Designing a minibinder for a BlaI/MecI/CopY family regulator

The target is a bacterial transcriptional regulator of the BlaI/MecI/CopY family.

Target sequence: MTPARRDQTREPEKAEKARGVPGTADQPPDQAPEPGELSRRERQILDLLYRLGKATAAQVREELPDAPSYSAVRALLRILEEKGHVEHSQEGPRYVYRPTVPRRAASRSALRHLVETFFAGRPSDAMAALIDLEADQLDGEQRRRLIERIECAEEEGR

Starting binder sequence: SEEAREIMRSIQARKMRSSASELESMLESMSSSLEDEDKEKAKRIIERLRNATAENLDEVKDEVEKELDSIDNLDDKFLMEVYRLL

Predicted complex (target, then binder):
């Protein structure tokens, strides 16, 4: 699988400012593959790669708690690559692995799944729950920023 | 549905059982170059896969993963084939 070309200039916003991304088969995917296909170790390694940005197999092994063997890490990275979750480039004598989907797109996919699974597909319920969890930790500036984002999204029809 | 989940678990267990023979052949083809410890781990993995059912699937996955994670000197193809079953 060749490295996917991402739409690197815009968030996936709707309304009149929708992305001008062509809807053809030539366009590289910019959405994360379905997360339900990952084993425990595969998810663990992929999450680590999102945290580090990129890593060699040796770095993955060094950074994981209770890490599997080097051979196991290489096998798991190859499986993640076959499933489309990671890609590699060659930097000198070593492969460097990174997620195929940018962190922001993966975060949106994870949030969508969470909303669908636990909040009946109603983002407002998820937002209310999150605000309840974090209400005491938001300072005044953070509250203003959150309100601005909500108002901006409503104006854009999101 | 719950019925669909039970069917999928049965299918996965069947894949594990049907893979055991191929994995055994792979192990035999490389056994002269393996350390005894890794060979015994691979044999235990194959036996657990051979006995997989929809009922014990979670236990088999956990036990196989633990053994597989600790293997240092097996062919990458063997490791990948087993990890794909989990």
């Amino acid at each position: 699988m060749t490295p996917a070309r991402r739409d690197q200039t815009r968030e996936p916003e709707k309304a009149e400012k929708a992305r001008g991304v062509p809807g053809t088969a030539d366009q590289p995917p910019d959405q994360a593959p379905e997360p339900g296909e990952l084993s425990r170790r595969e998810r663990q390694i992929l999450d680590l790669l999102y945290r580090l940005g990129k890593a060699t197999a040796a770095q993955v092994r060094e950074e994981l708690p209770d890490a599997p063997s080097y051979s196991a890490v290489r096998a798991l990275l190859r499986i993640l690559e076959e499933k489309g979750h990671v890609e590699h480039s060659q930097e000198g004598p070593r492969y460097v692995y990174r997620p195929t989907v940018p962190r922001r797109a993966a975060s949106r996919s994870a949030l969508r799944h969470l909303v669908e699974t636990f909040f009946a597909g109603r983002p407002s319920d998820a937002m209310a729950a999150l605000i309840d969890l974090e209400a005491d930790q938001l300072d005044g500036e953070q509250r203003r920023r959150l309100i601005e984002r909500i108002e901006c999204a409503e104006e854009e029809g999101r | 549905s719950e019925e669909a989940r039970e069917i999928m678990r049965s299918i996965q267990a069947r894949k594990m059982r049907s893979s055991a023979s191929e994995l055994e052949s792979m192990l035999e083809s490389m056994s002269s170059s393996l350390e005894d410890e890794d060979k015994e781990k691979a044999k235990r993995i194959i036996e657990r896969l051979r006995n997989a059912t929809a009922e014990n699937l979670d236990e088999v996955k956990d036990e196989v993963e633990k053994e597989l994670d600790s293997i240092d000197n097996l062919d990458d193809k063997f490791l990948m084939e087993v990890y794909r079953l989990l």

Every structure and binding outcome here comes from computation, not experiment.

The starting design serves as the baseline for D69R+L79A. Binder Asp69, in helix 3, forms a salt bridge with target Arg41, rests against Pro68 and shares a backbone hydrogen bond with Ser69. Binder Leu79, in helix 4, touches target Ser71. The variant is far inferior by the score and is discarded. It cannot be placed reliably on the target. Repulsion between the new arginine and target Arg41 is plausible, but the smaller side chain at binder position 79 may also matter.

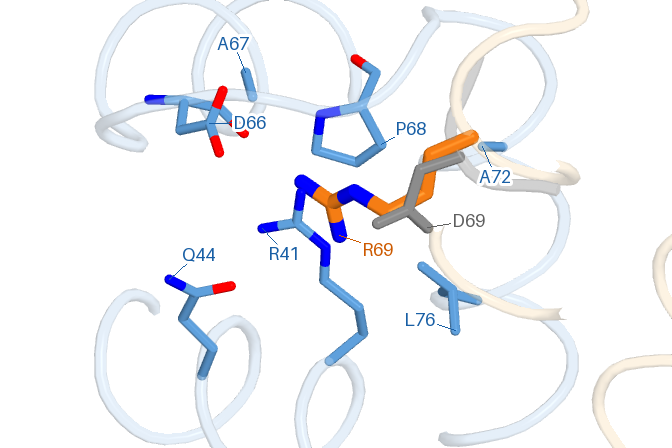
D69R laid onto the baseline pose near target Arg41 and Pro68, with the old side chain gray, the new one orange and target residues blue. Throughout, dashed lines are the polar contacts of just the one model drawn; the description keeps to bonds found in a majority of the models.

D69M+D72S replaces the same aspartate along with binder Asp72, a loop residue that makes a backbone hydrogen bond to target Ser71. By the score this pair is inferior, so the baseline stands. Met69 keeps only the Pro68 contact, and Ser72 has no stable partner. Binder Ile71 loses its hydrogen bond to target Ser69, although binder Glu65 gains a salt bridge with target Arg41. That gain probably fails to offset the lost polar contacts.

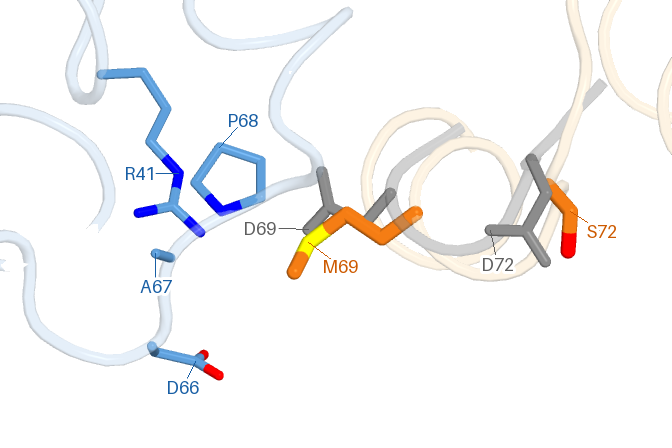
D69M+D72S near target Arg41 and Pro68, with the old binder laid onto the new pose.

K77E reverses the charge of binder Lys77, a helix 4 residue with no lasting target contact. The variant is about level by the score and is not retained. Glu77 finds no steady partner either, which may explain the indifference.

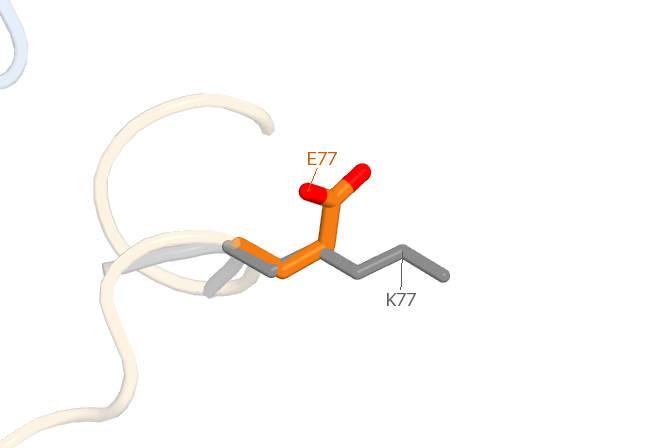
K77E, with no target residue close enough to be drawn.

Y83L replaces binder Tyr83 of helix 4, which lies against target Ala72, Leu76 and Ile79. The result is far inferior by the score, and tyrosine stays. No dependable binding arrangement emerges. Leucine is hydrophobic, like this patch of target helix, but it may lack the reach and broad face that let an aromatic ring cover the patch.

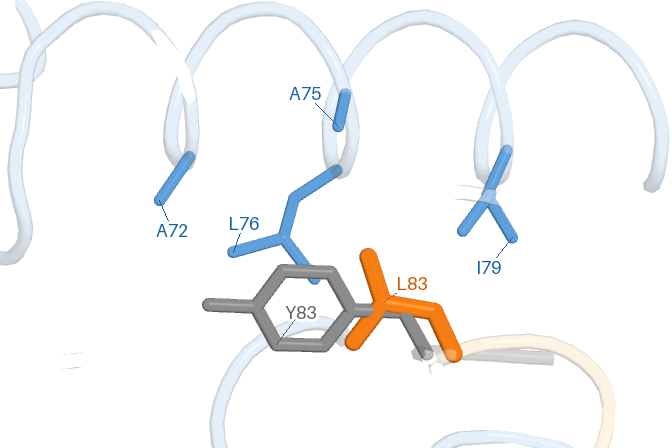
Y83L laid onto the baseline pose beside target Ala72, Leu76 and Ile79.

D72E+K77E lengthens the binder loop residue bonded to target Ser71 and again reverses the charge of the unengaged Lys77. This variant is superior by the score and becomes the baseline. Glu72 keeps the backbone hydrogen bond, and Glu77 now forms a salt bridge with target Arg78. Added negative charge plausibly suits this arginine-rich surface. Since K77E alone makes little difference, the gain seems to need D72E, either by itself or in combination.

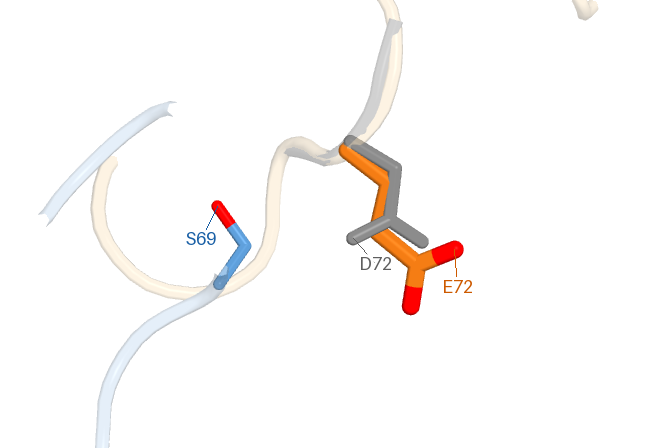
D72E near target Ser69, with the old binder laid onto the new pose.

Y83L is now applied to the new baseline, again removing the ring that meets target Ala72, Leu76 and Ile79. It proves far inferior by the score and is dropped. The binder's placement is once more uncertain, suggesting that the two new glutamates cannot make up for the tyrosine.

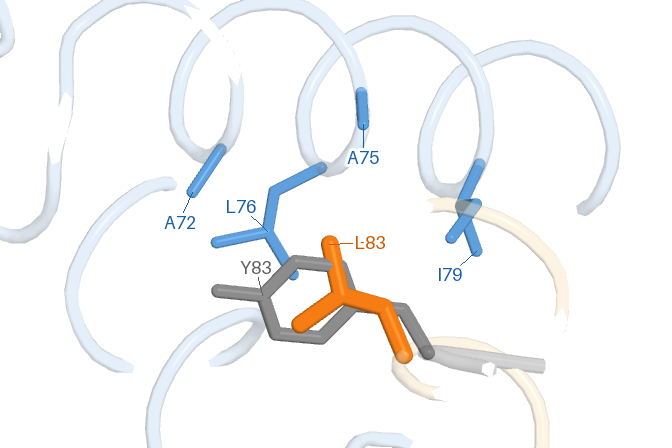
Y83L beside target Ala72, Ala75, Leu76 and Ile79.

I71H+R84K alters the loop and helix 4. Binder Ile71 makes a backbone hydrogen bond to target Ser69, while binder Arg84 leans on target Ile79 and pairs with Glu82. By the score the variant is far inferior, and neither replacement is kept. His71 and Lys84 preserve all of these interactions, so the contacts do not explain the loss, and neither replacement can be singled out.

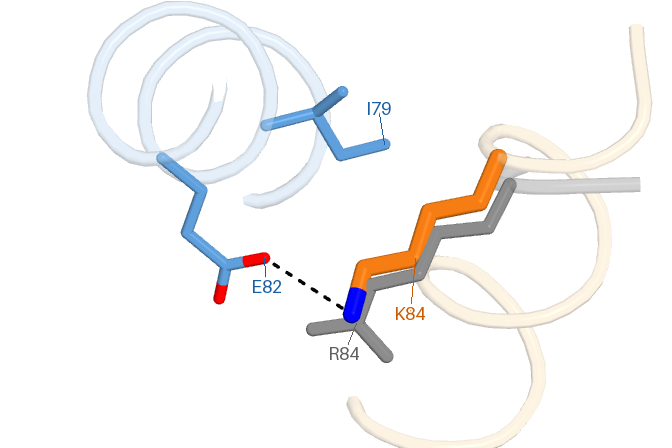
R84K beside target Ile79 and Glu82.

L68Y+E72F introduces two aromatic rings. Binder Leu68, in helix 3, only grazes target Ala72, and binder Glu72 has its backbone bond to target Ser71. The pair is far inferior by the score, leaving the baseline unchanged. The predicted complex is too uncertain to assign contacts. The bulkier side chains may crowd the interface or distort the loop.

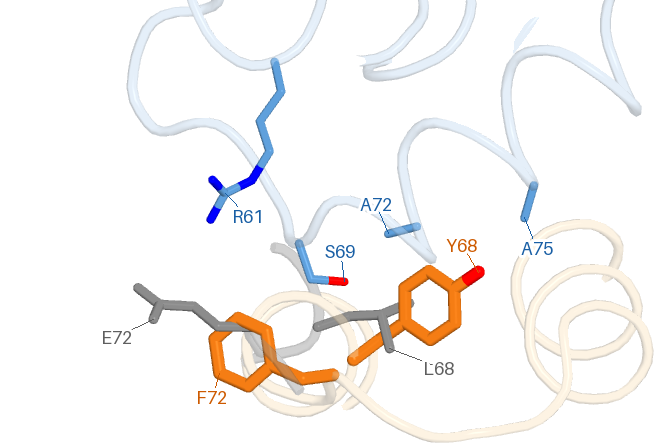
L68Y+E72F near target Ser69, Ala72 and Ala75.

I71Y+E72I replaces the binder loop residues that make backbone hydrogen bonds to target Ser69 and Ser71, respectively. This variant is far inferior by the score and is set aside. Tyr71 now rests against target Ser69, and Ile72 bonds to that serine instead of Ser71. Binder Asp69 loses both its contact with target Pro68 and its backbone bond to Ser69. The loop appears to have slipped, showing how side-chain changes might disturb bonds made by the backbone.

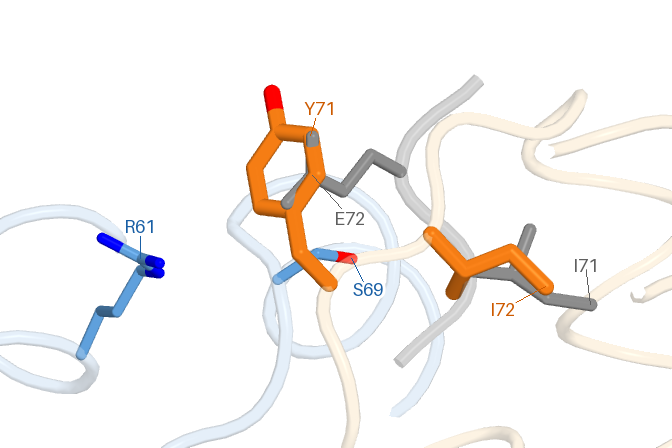
I71Y+E72I near target Arg61 and Ser69.

E65Y+Y83I affects both interface helices of the binder. Glu65, in helix 3, forms a salt bridge with target Arg40 and touches Arg41, while Tyr83 covers the target's hydrophobic patch. The outcome is far inferior by the score, and the baseline holds. Tyr65 lies against target Arg41 and Pro68 without the salt bridge. Ile83 still reaches the patch, but the binder shifts. Its Asp69 loses the bridge to Arg41 and trades its backbone pairing with Ser69 for other contacts with that serine, while its Ile71 loses its hydrogen bond. Either the missing charge or the shorter side chain at position 83 could drive the movement.

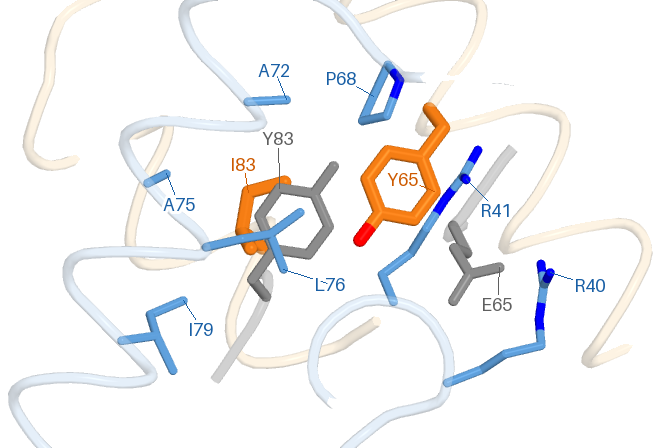
E65Y+Y83I with target Arg40, Arg41, Pro68, Ala72, Leu76 and Ile79.

E72L changes only binder Glu72, the backbone partner of target Ser71. It is inferior by the score, so glutamate remains. Leu72 makes no persistent contact, binder Asp69 and Ile71 lose their backbone bonds to target Ser69, and binder Met80 parts from target Ile79. An acidic side chain here probably helps position the loop against the positively charged target, as a hydrophobic one cannot.

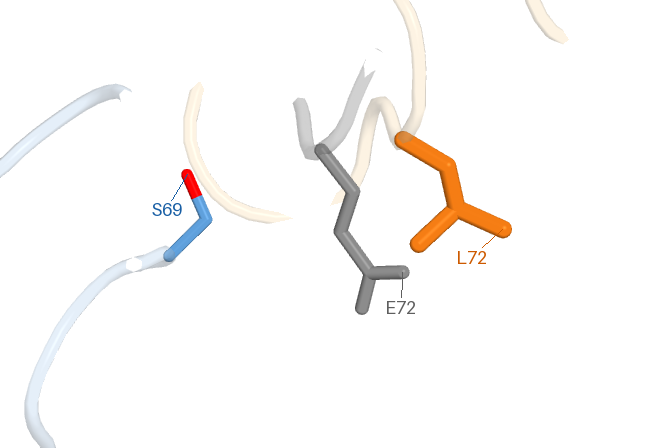
E72L near target Ser69.

L68V shortens binder Leu68, which just brushes target Ala72. By the score the variant is superior, and it becomes the baseline, carrying D72E+K77E with it. Val68 touches Ala72 just as lightly, so the contacts offer no explanation. A smaller side chain may let helix 3 settle more comfortably.

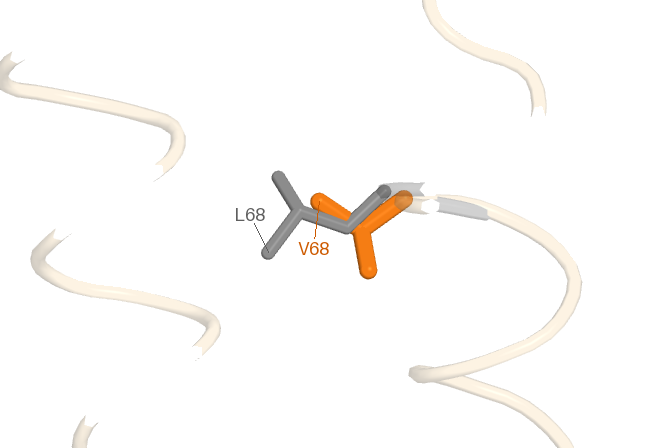
L68V, with no target residue near enough to be drawn.

D69E adds a methylene group to binder Asp69, which engages target Arg41, Pro68 and Ser69. The variant is inferior by the score and is not adopted. Yet Glu69 keeps those interactions and adds others, including a salt bridge with target Arg40, and binder Met80 gains a contact with target Glu82. The contacts do not account for the result, though holding a longer, more flexible side chain in place may carry a cost.

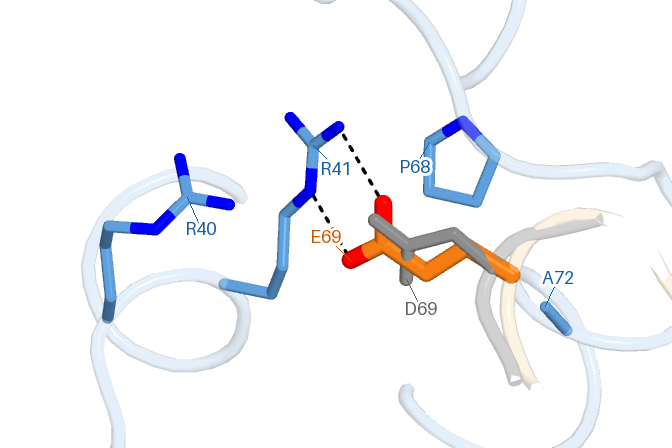
D69E among target Arg40, Arg41, Pro68 and Ala72.

D69N+D76N turns two binder acids into neutral amides of similar size. Asp69 pairs with target Arg41, and Asp76, in helix 4, pairs with target Arg74 and Arg78. The variant is far inferior by the score, and both aspartates stay. All these salt bridges vanish. Asn69 keeps its contacts with target Pro68 and Ser69, Asn76 touches target Ala75, and binder Tyr83 regains a contact with target Ile79 that the baseline lacks. Lost charge pairing is the likely cause, although the share of each position is unknown.

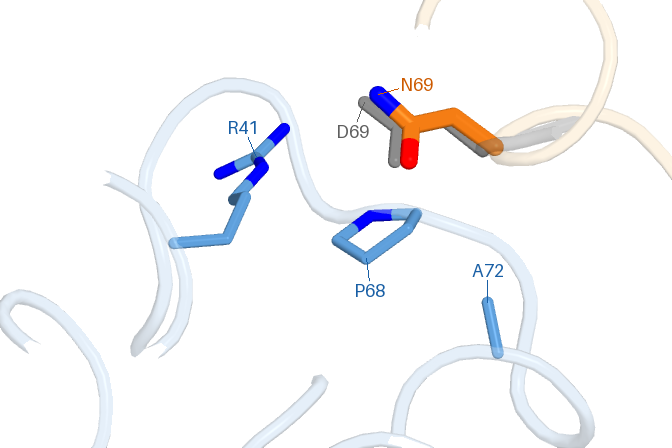
D69N near target Arg41, Pro68 and Ala72.

Y83V puts a small branched side chain in place of binder Tyr83, which in this baseline sits against target Ala72 and Leu76. By the score it is far inferior and is rejected. No reliable bound position is found. As with leucine, the side chain is probably too small to stand in for the ring.

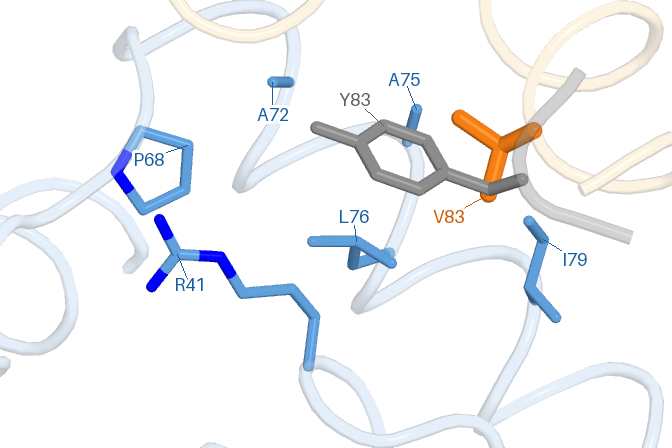
Y83V with target Ala72, Ala75, Leu76 and Ile79.

The best design overall is therefore L68V+D72E+K77E. It is far superior to the starting design by the score, and its interface is predicted with confidence.

Final binder sequence: SEEAREIMRSIQARKMRSSASELESMLESMSSSLEDEDKEKAKRIIERLRNATAENLDEVKDEVEKEVDSIENLDDEFLMEVYRLL

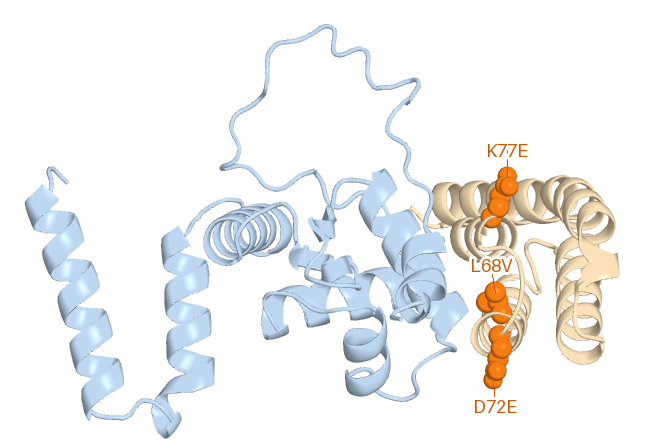
The final complex, with the target pale blue, the binder pale orange and the side chains of L68V+D72E+K77E as orange spheres.

The predictions favor a binder that meets this target's arginines with acids: binder Glu65 for Arg40, Asp69 for Arg41, and Asp76 for Arg74 and Arg78. At position 69, aspartate is preferred even to glutamate. Backbone hydrogen bonds join binder Asp69 and Ile71 to target Ser69, and binder Glu72 to target Ser71. Glu72 is favored together with Glu77, although the salt bridge of Glu77 does not persist in the final model. At binder position 68, the compact valine is preferred to leucine.

The predictions also favor nonpolar coverage from binder helix 4. Leu79 lies on target Ser71 and Ala75, Met80 on target Ala75, Arg78 and Ile79, and the Tyr83 ring on target Ala72 and Leu76. Binder Arg84 touches target Ile79 and supplies a positive partner for Glu82. For predicted binding, the changes to avoid are smaller aliphatic residues at position 83, loss of the acids that face the arginines, and hydrophobic residues at position 72. Rings at positions 68 and 71 are also suspect, although they appear only alongside other replacements.